# Shaping a helical minibinder against a collagen triple helix repeat family protein

The target was a collagen triple helix repeat family protein from Eubacteriales, possibly just one domain of it. Its binding site was a face of strands, rich in aromatic and aliphatic side chains, with loops at the edges.

Target sequence: MTGATGVGIAEYAYIYNLGLQVVPIEADISFSNNGVILGNITHALGTAPIILGDAGTYSIWFNASCNEPNQFALFQNGAAVAGAIYGSGAGTQPNPGMVMVIANAGDVLTLRNHSSAAAVTLQTLAGGTQSNADAAILIQKMT

Starting binder, 69 residues in three helices: SENASSEEIKKAMDKMWEFLKKQVASVYKDIEAFLEVHELFQKYQDNPEFRQQMQKLQQRIIEYLEENQ

The two are predicted to dock like this:
């Protein structure tokens, strides 16, 4: 059953990186940690790809916090997702993004340093005294 | 906008937070609710305070999920 109301098994994932990481132009962020994951979403620690095992519509919220101005994009199966390129014109400022994607079973998501002027460095302890994920992606299956 | 008041930012963040909680805890999913919070995101995404709060929001949902799984 489909429509405005969601049906099926709840699926969500929080996948994030702790610690400093240099990300070259057109390289993907590697995520060191898996937080809570429910459903058929998979990710191997220290790698870039995140696998959406089930077809559906997904809400994707992401952030990259870099020392430098930057542009990051969500990629799906090696292609930039439309409307999912987000920038920060200032360094030491979070660069959040939020999109909805339609996925086939087995689709691969990556978060790529796409079209920044240079390699960027993910920044820990940004803006506060608490540890922060310097890159993070929150995935919630909506249909 | 970049010049939004702290109160406007707080209201937007409250709506973002309620959406996130509902979406991780519910078998009911609401695409219109997503579009609503996405519109708020587009409105405030260039605001520096909003950007900081979005990052903190992700940390907040992580803590919520770890406590309620």

At the start, binder helix 1 lay against target W61 and Q140, helix 2 covered target M98 and M100, and helix 3 ran from target P94 across to Y12.

All structures and binding outcomes here were computed, not measured. Each step was compared with the baseline, meaning the best design up to that point. Swap positions always refer to the binder.

## The target-facing sides of helices 2 and 3

Step 1 swapped F to R at position 34, which made the binder a much poorer predicted partner for the target. Binder F34 had nestled among target S59, M98, V99, M100 and M142, and the variant could not be docked with confidence. A charged group was probably hard to accommodate in that greasy patch.

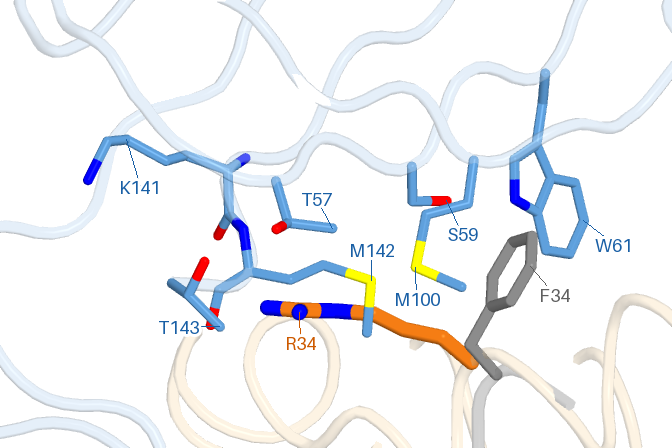
F to R at position 34, overlaid on the earlier pose near target S59, M100 and M142, with the old side chain gray, the new one orange and target residues blue. Throughout, dashed lines are the polar contacts of just the one model drawn; the text counts only contacts that most of the models share.

Step 2 combined F to A at position 41 with L to S at position 65, and per the model it severely impaired recognition. Binder F41 had covered target Y86 and P96 through M98, while binder L65 rested on target Y12 and V36. No reliable pose remained. Both swaps removed hydrophobic surface, so either could have been responsible.

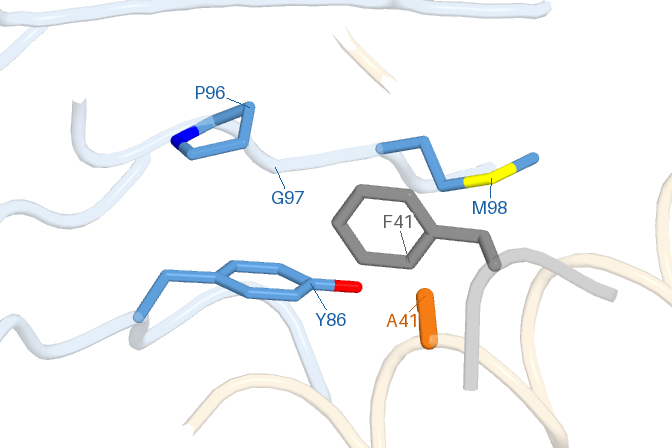
F to A at position 41, with target Y86, P96, G97 and M98.

With Q to K at position 58 in step 3, the modelled interaction was strongly disfavoured. Binder Q58 had only grazed target W61, F62, N63 and A136, yet the variant had no dependable placement. I suspect the cost was burying a charge beside the target's aromatic rings.

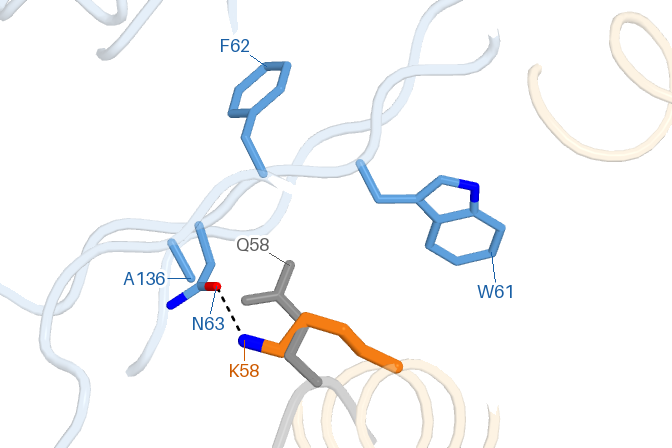
Q to K at position 58, with target W61, F62, N63 and A136.

For step 4, I to E at position 62 plus L to V at position 65, the computed binding call was a heavy loss. The original side chains had leaned on target Y14, Y12 and V36, and the new complex was too uncertain to read. Adding a charge and shortening a nonpolar side chain could each have spoiled that packing.

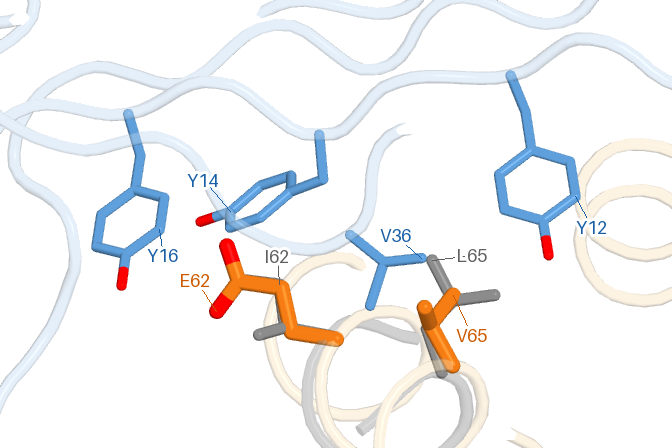
I to E at position 62 and L to V at position 65, overlaid on the earlier pose near target Y12, Y14 and V36.

## Helix 3's proline-rich contact and the loop after helix 1

In step 5, R to Y at position 51, predicted engagement faded sharply. Binder R51 had hydrogen-bonded to the backbone of target G87 and P94 while lying along Q93, P94 and P96. No convincing pose emerged for tyrosine, which presumably could not mimic arginine's flexible reach and multiple hydrogen-bond donors.

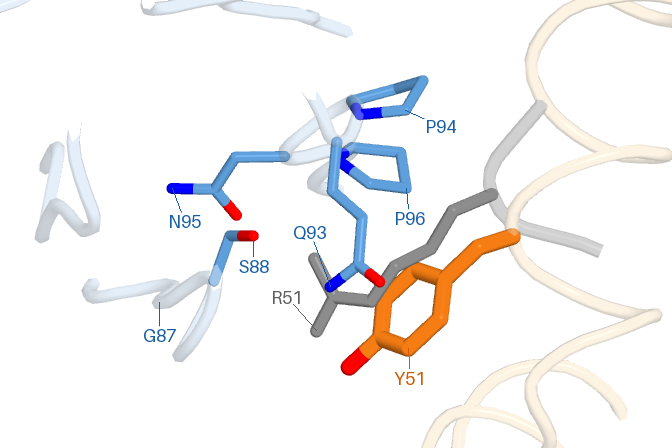
R to Y at position 51, with target G87, Q93, P94 and P96.

Step 6 paired V to W at position 27 with Q to S at position 59, giving a binder predicted to be about equivalent to the baseline. Binder V27 had skimmed target V7 and G8, whereas tryptophan reached target A10. Neither residue at binder position 59 made a lasting contact. The added loop packing brought no evident benefit.

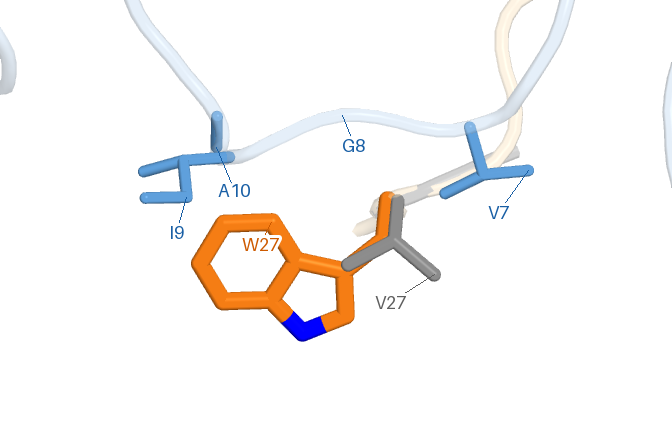
V to W at position 27, with target V7 through A10.

Step 7 tried R to D at position 51, which the model suggested impaired recognition. Again no trustworthy pose was found. Aspartate is short and cannot donate hydrogen bonds to backbone carbonyls, so the likely problem, as with tyrosine, was losing arginine's hold on target G87 and P94.

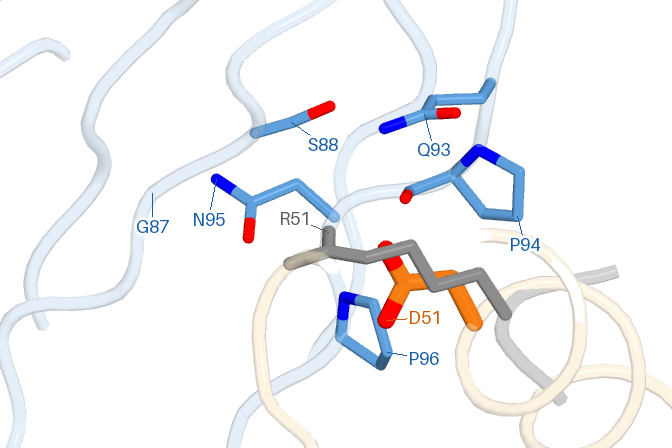
R to D at position 51, with target G87, Q93, P94 and P96.

Under step 8, V to M at position 27 and I to V at position 61, the computed interaction was essentially unaffected. The methionine brushed target V7 and G8 as its predecessor had, and the shorter side chain at binder position 61 still reached target L138. The baseline remained the starting design.

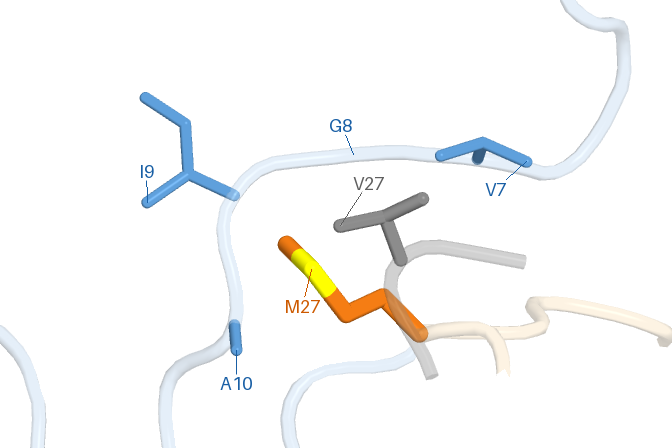
V to M at position 27, with target V7 through A10.

The predicted call for step 9, K to S at position 29, was a gain. Binder K29 had rested against target M142, whereas S29 formed a backbone-to-backbone hydrogen bond with it, and binder V27 settled onto target I9. A smaller side chain may have let the loop approach more closely. This became the baseline.

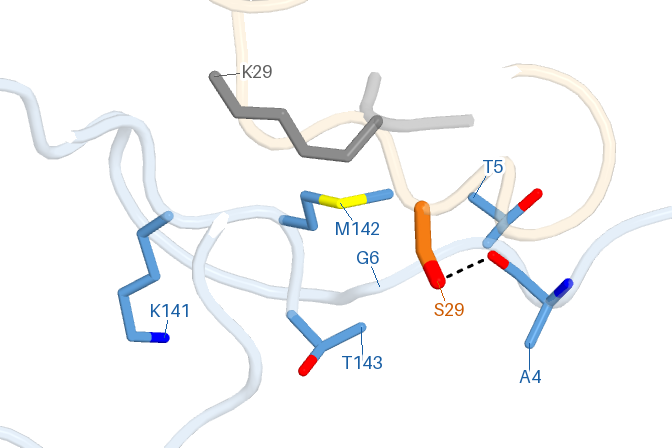
K to S at position 29, with target K141, M142 and T143.

Step 10 made two swaps, Y to G at position 28 and Q to M at position 58, and modelled engagement intensified. Binder position 28 stayed marginal, trading a light touch on target M142 for one on V7. Binder M58, however, packed against target Y14, F62, A136 and I137, where glutamine had made only glancing contacts. Filling that nonpolar space was a plausible explanation, though neither swap was tested alone. Both were carried forward.

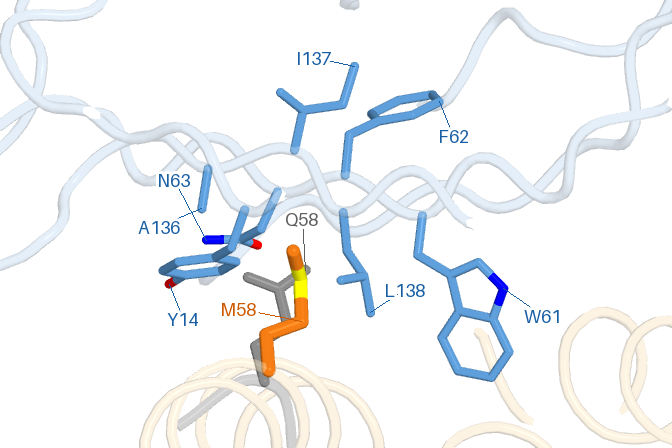
Q to M at position 58, with target Y14, W61, F62, A136 and L138.

Relative to that baseline, V to G at position 27 in step 11 produced a better predicted binder and was kept. Valine had just reached target V7, while glycine lightly met V7 through I9, K141 and M142. Binder L65 picked up target I9 and Q140, although binder M16 and F19 left target W61. Since larger residues at 27 had shown no benefit, a more pliable loop may have helped the helices settle.

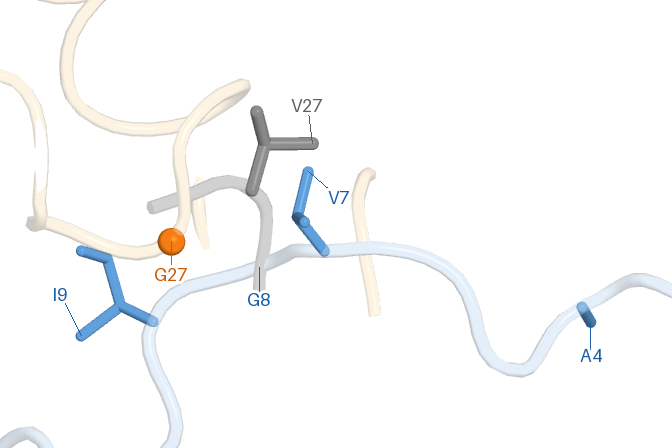
V to G at position 27, with target V7, G8 and I9.

Step 12, S to M at position 26 with F to V at position 41, probably impaired recognition, according to the model. Binder position 26 remained peripheral. Binder V41 kept target Y86 and M98 but lost P96 and G97, and new contacts elsewhere did not compensate. This fitted a need for a broad side chain at 41, although both attempts to shrink it came with a second swap.

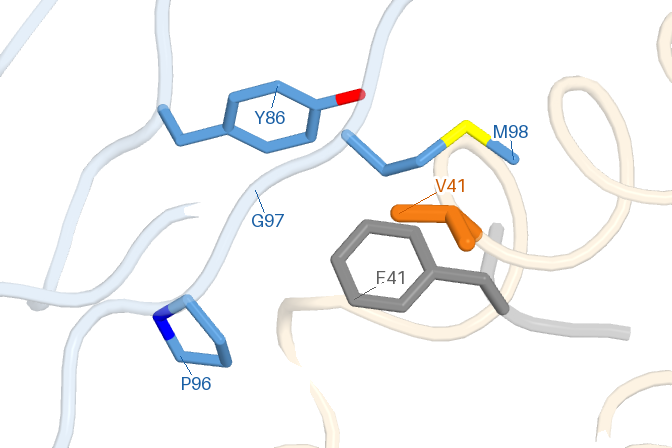
F to V at position 41, with target Y86, P96, G97 and M98.

With G to N at position 27 and S to L at position 29 in step 13, the predicted interaction was disfavoured. Binder N27 hydrogen-bonded to the backbone of target G8, and binder L29 only skirted target M142. Meanwhile binder V37 lost target M98 and binder L57 lost target W61. The bulkier loop may have disturbed packing farther away.

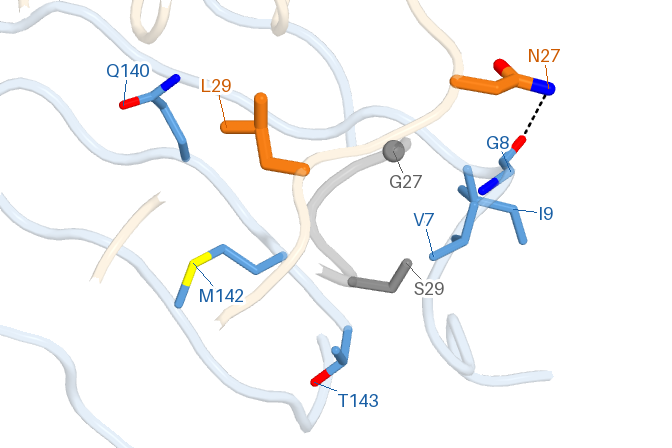
G to N at position 27 and S to L at position 29, with target G8 and M142.

## The methionine patch and the surface around target W61 and L138

The computed call for step 14, F to M at position 34 and I to L at position 61, was no real change. Binder M34 held target M100 and reached M142 but let go of S59 and M98. Binder L61 packed on target W61 and L138, where isoleucine had by then only brushed L138 and Q140. Binder H38 lost its hydrogen bond to target M98, so gains and losses may have cancelled.

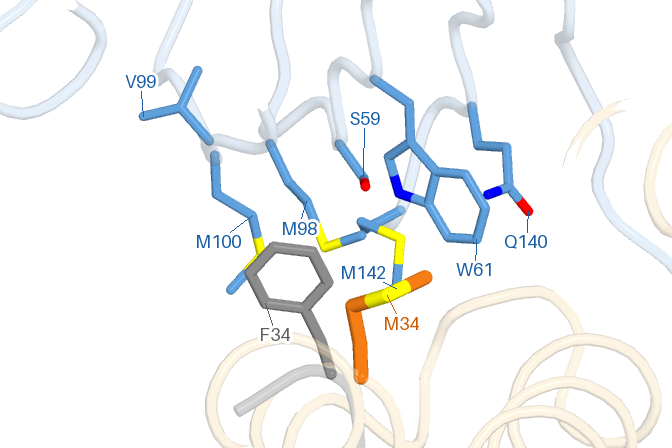
F to M at position 34, with target S59, M98, M100 and M142.

In step 15, F to W at position 34 and I to Y at position 61, predicted engagement strengthened. Binder W34 kept target S59 and M100 and exchanged M98 for V99 and M142. Binder Y61 packed against target L138 and Q140 and hydrogen-bonded to the latter. Large rings with a polar edge seemed to suit these mixed surfaces, though the credit could not be divided. Both swaps entered the baseline.

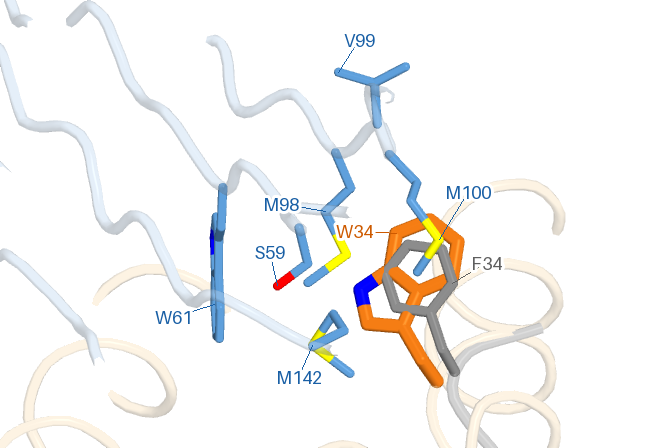
F to W at position 34, with target S59, V99, M100 and M142.

Step 16, M to F at position 58 and E to D at position 66, gave a binder modelled as roughly equivalent. Binder F58 added target Y14 and A136 to methionine's W61 and L138 contacts. Binder D66 stayed on target V36 and hydrogen-bonded to Y12, while binder R51 lost its packing on target P94. The extra contacts earned no clear advantage.

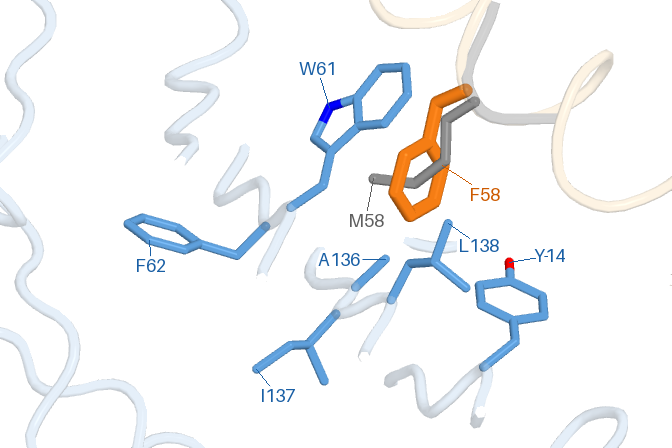
M to F at position 58, with target Y14, W61, A136 and L138.

Per the model, step 17, I to L at position 31 and Y to F at position 61, probably weakened recognition. Binder position 31 moved from target M142 to M100, and binder F61 kept target L138 but lost both packing and the hydrogen bond to Q140. The pose shifted, with helix 1 gaining target W61 as helix 3 shed contacts. The missing hydroxyl was a reasonable suspect, but the other swap could also have contributed.

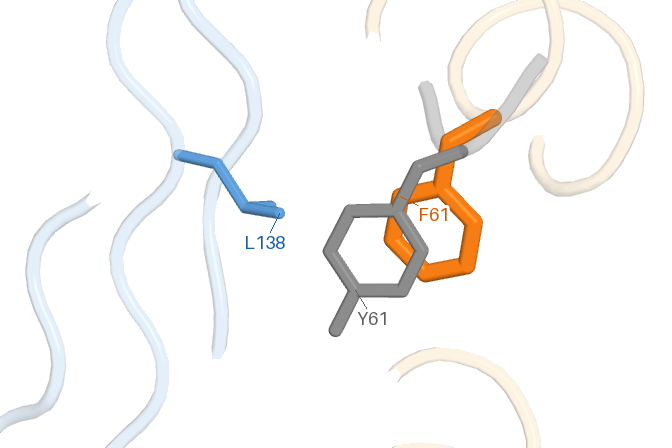
Y to F at position 61 beside target L138, with the old binder overlaid on the new pose.

Under V to L at position 37 in step 18, the predicted interaction was largely unaffected. Both residues rested on target M98, and a new hydrogen bond from binder W34 to target S59 made no apparent difference. Either aliphatic side chain seemed adequate, and valine stayed.

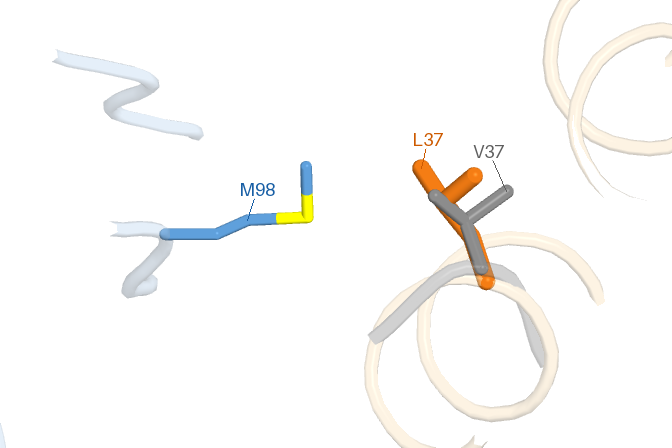
V to L at position 37, with target M98.

For step 19, M to L at position 58, the computed call was no appreciable change. Leucine packed on target W61 and L138 just as methionine had, suggesting that nonpolar character mattered more here than exact shape. Methionine stayed.

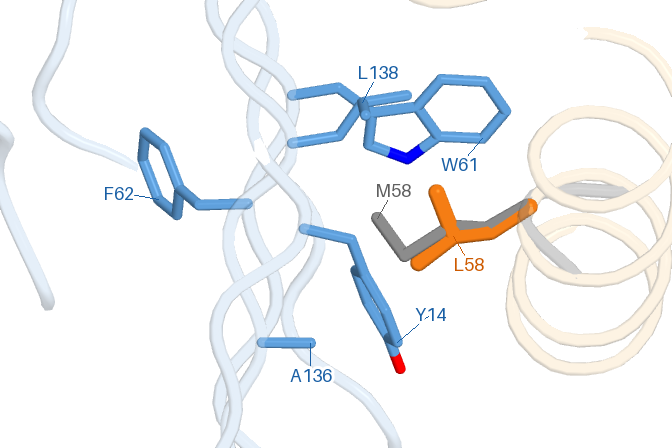
M to L at position 58, with target Y14, W61, A136 and L138.

## What this target wants from a binder

The best design came from step 15. It had a confidently modelled interface and was predicted to bind far better than the start. It carried G27, G28, S29, W34, M58 and Y61.

Final binder: SENASSEEIKKAMDKMWEFLKKQVASGGSDIEAWLEVHELFQKYQDNPEFRQQMQKLMQRYIEYLEENQ

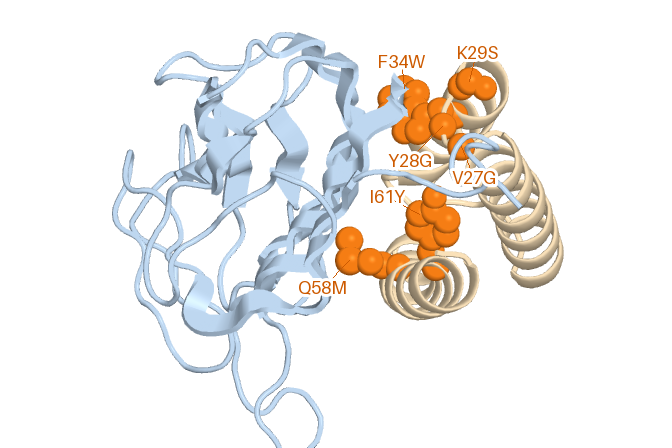
The whole final complex, with the target pale blue, the binder pale orange and side chains that differ from the start as orange spheres.

The predictions favoured nonpolar packing across the target's strands, supported by well-placed hydrogen bonds. On binder helix 2, that meant a large hydrophobic residue at 34 against target M100 and M142, V or L at 37 against target M98, and probably a full aromatic ring at 41 over target Y86 and P96.

On binder helix 3, they favoured arginine at 51 for the backbone of target G87 and P94, and M, L or F at 58 against target W61 and L138. The best design also had tyrosine at 61 reaching target Q140, and kept I62 and L65 against the target's Y14 and Y12. In the binder loop from 27 to 29, small residues did best.

The swaps to avoid, on these predictions, were a positive charge at binder position 34 or 58 and the replacement of binder R51. Paired swaps also cautioned against shrinking 41 or 65, putting a charge at 62, removing the hydroxyl at 61 and rebuilding bulk in the trimmed loop.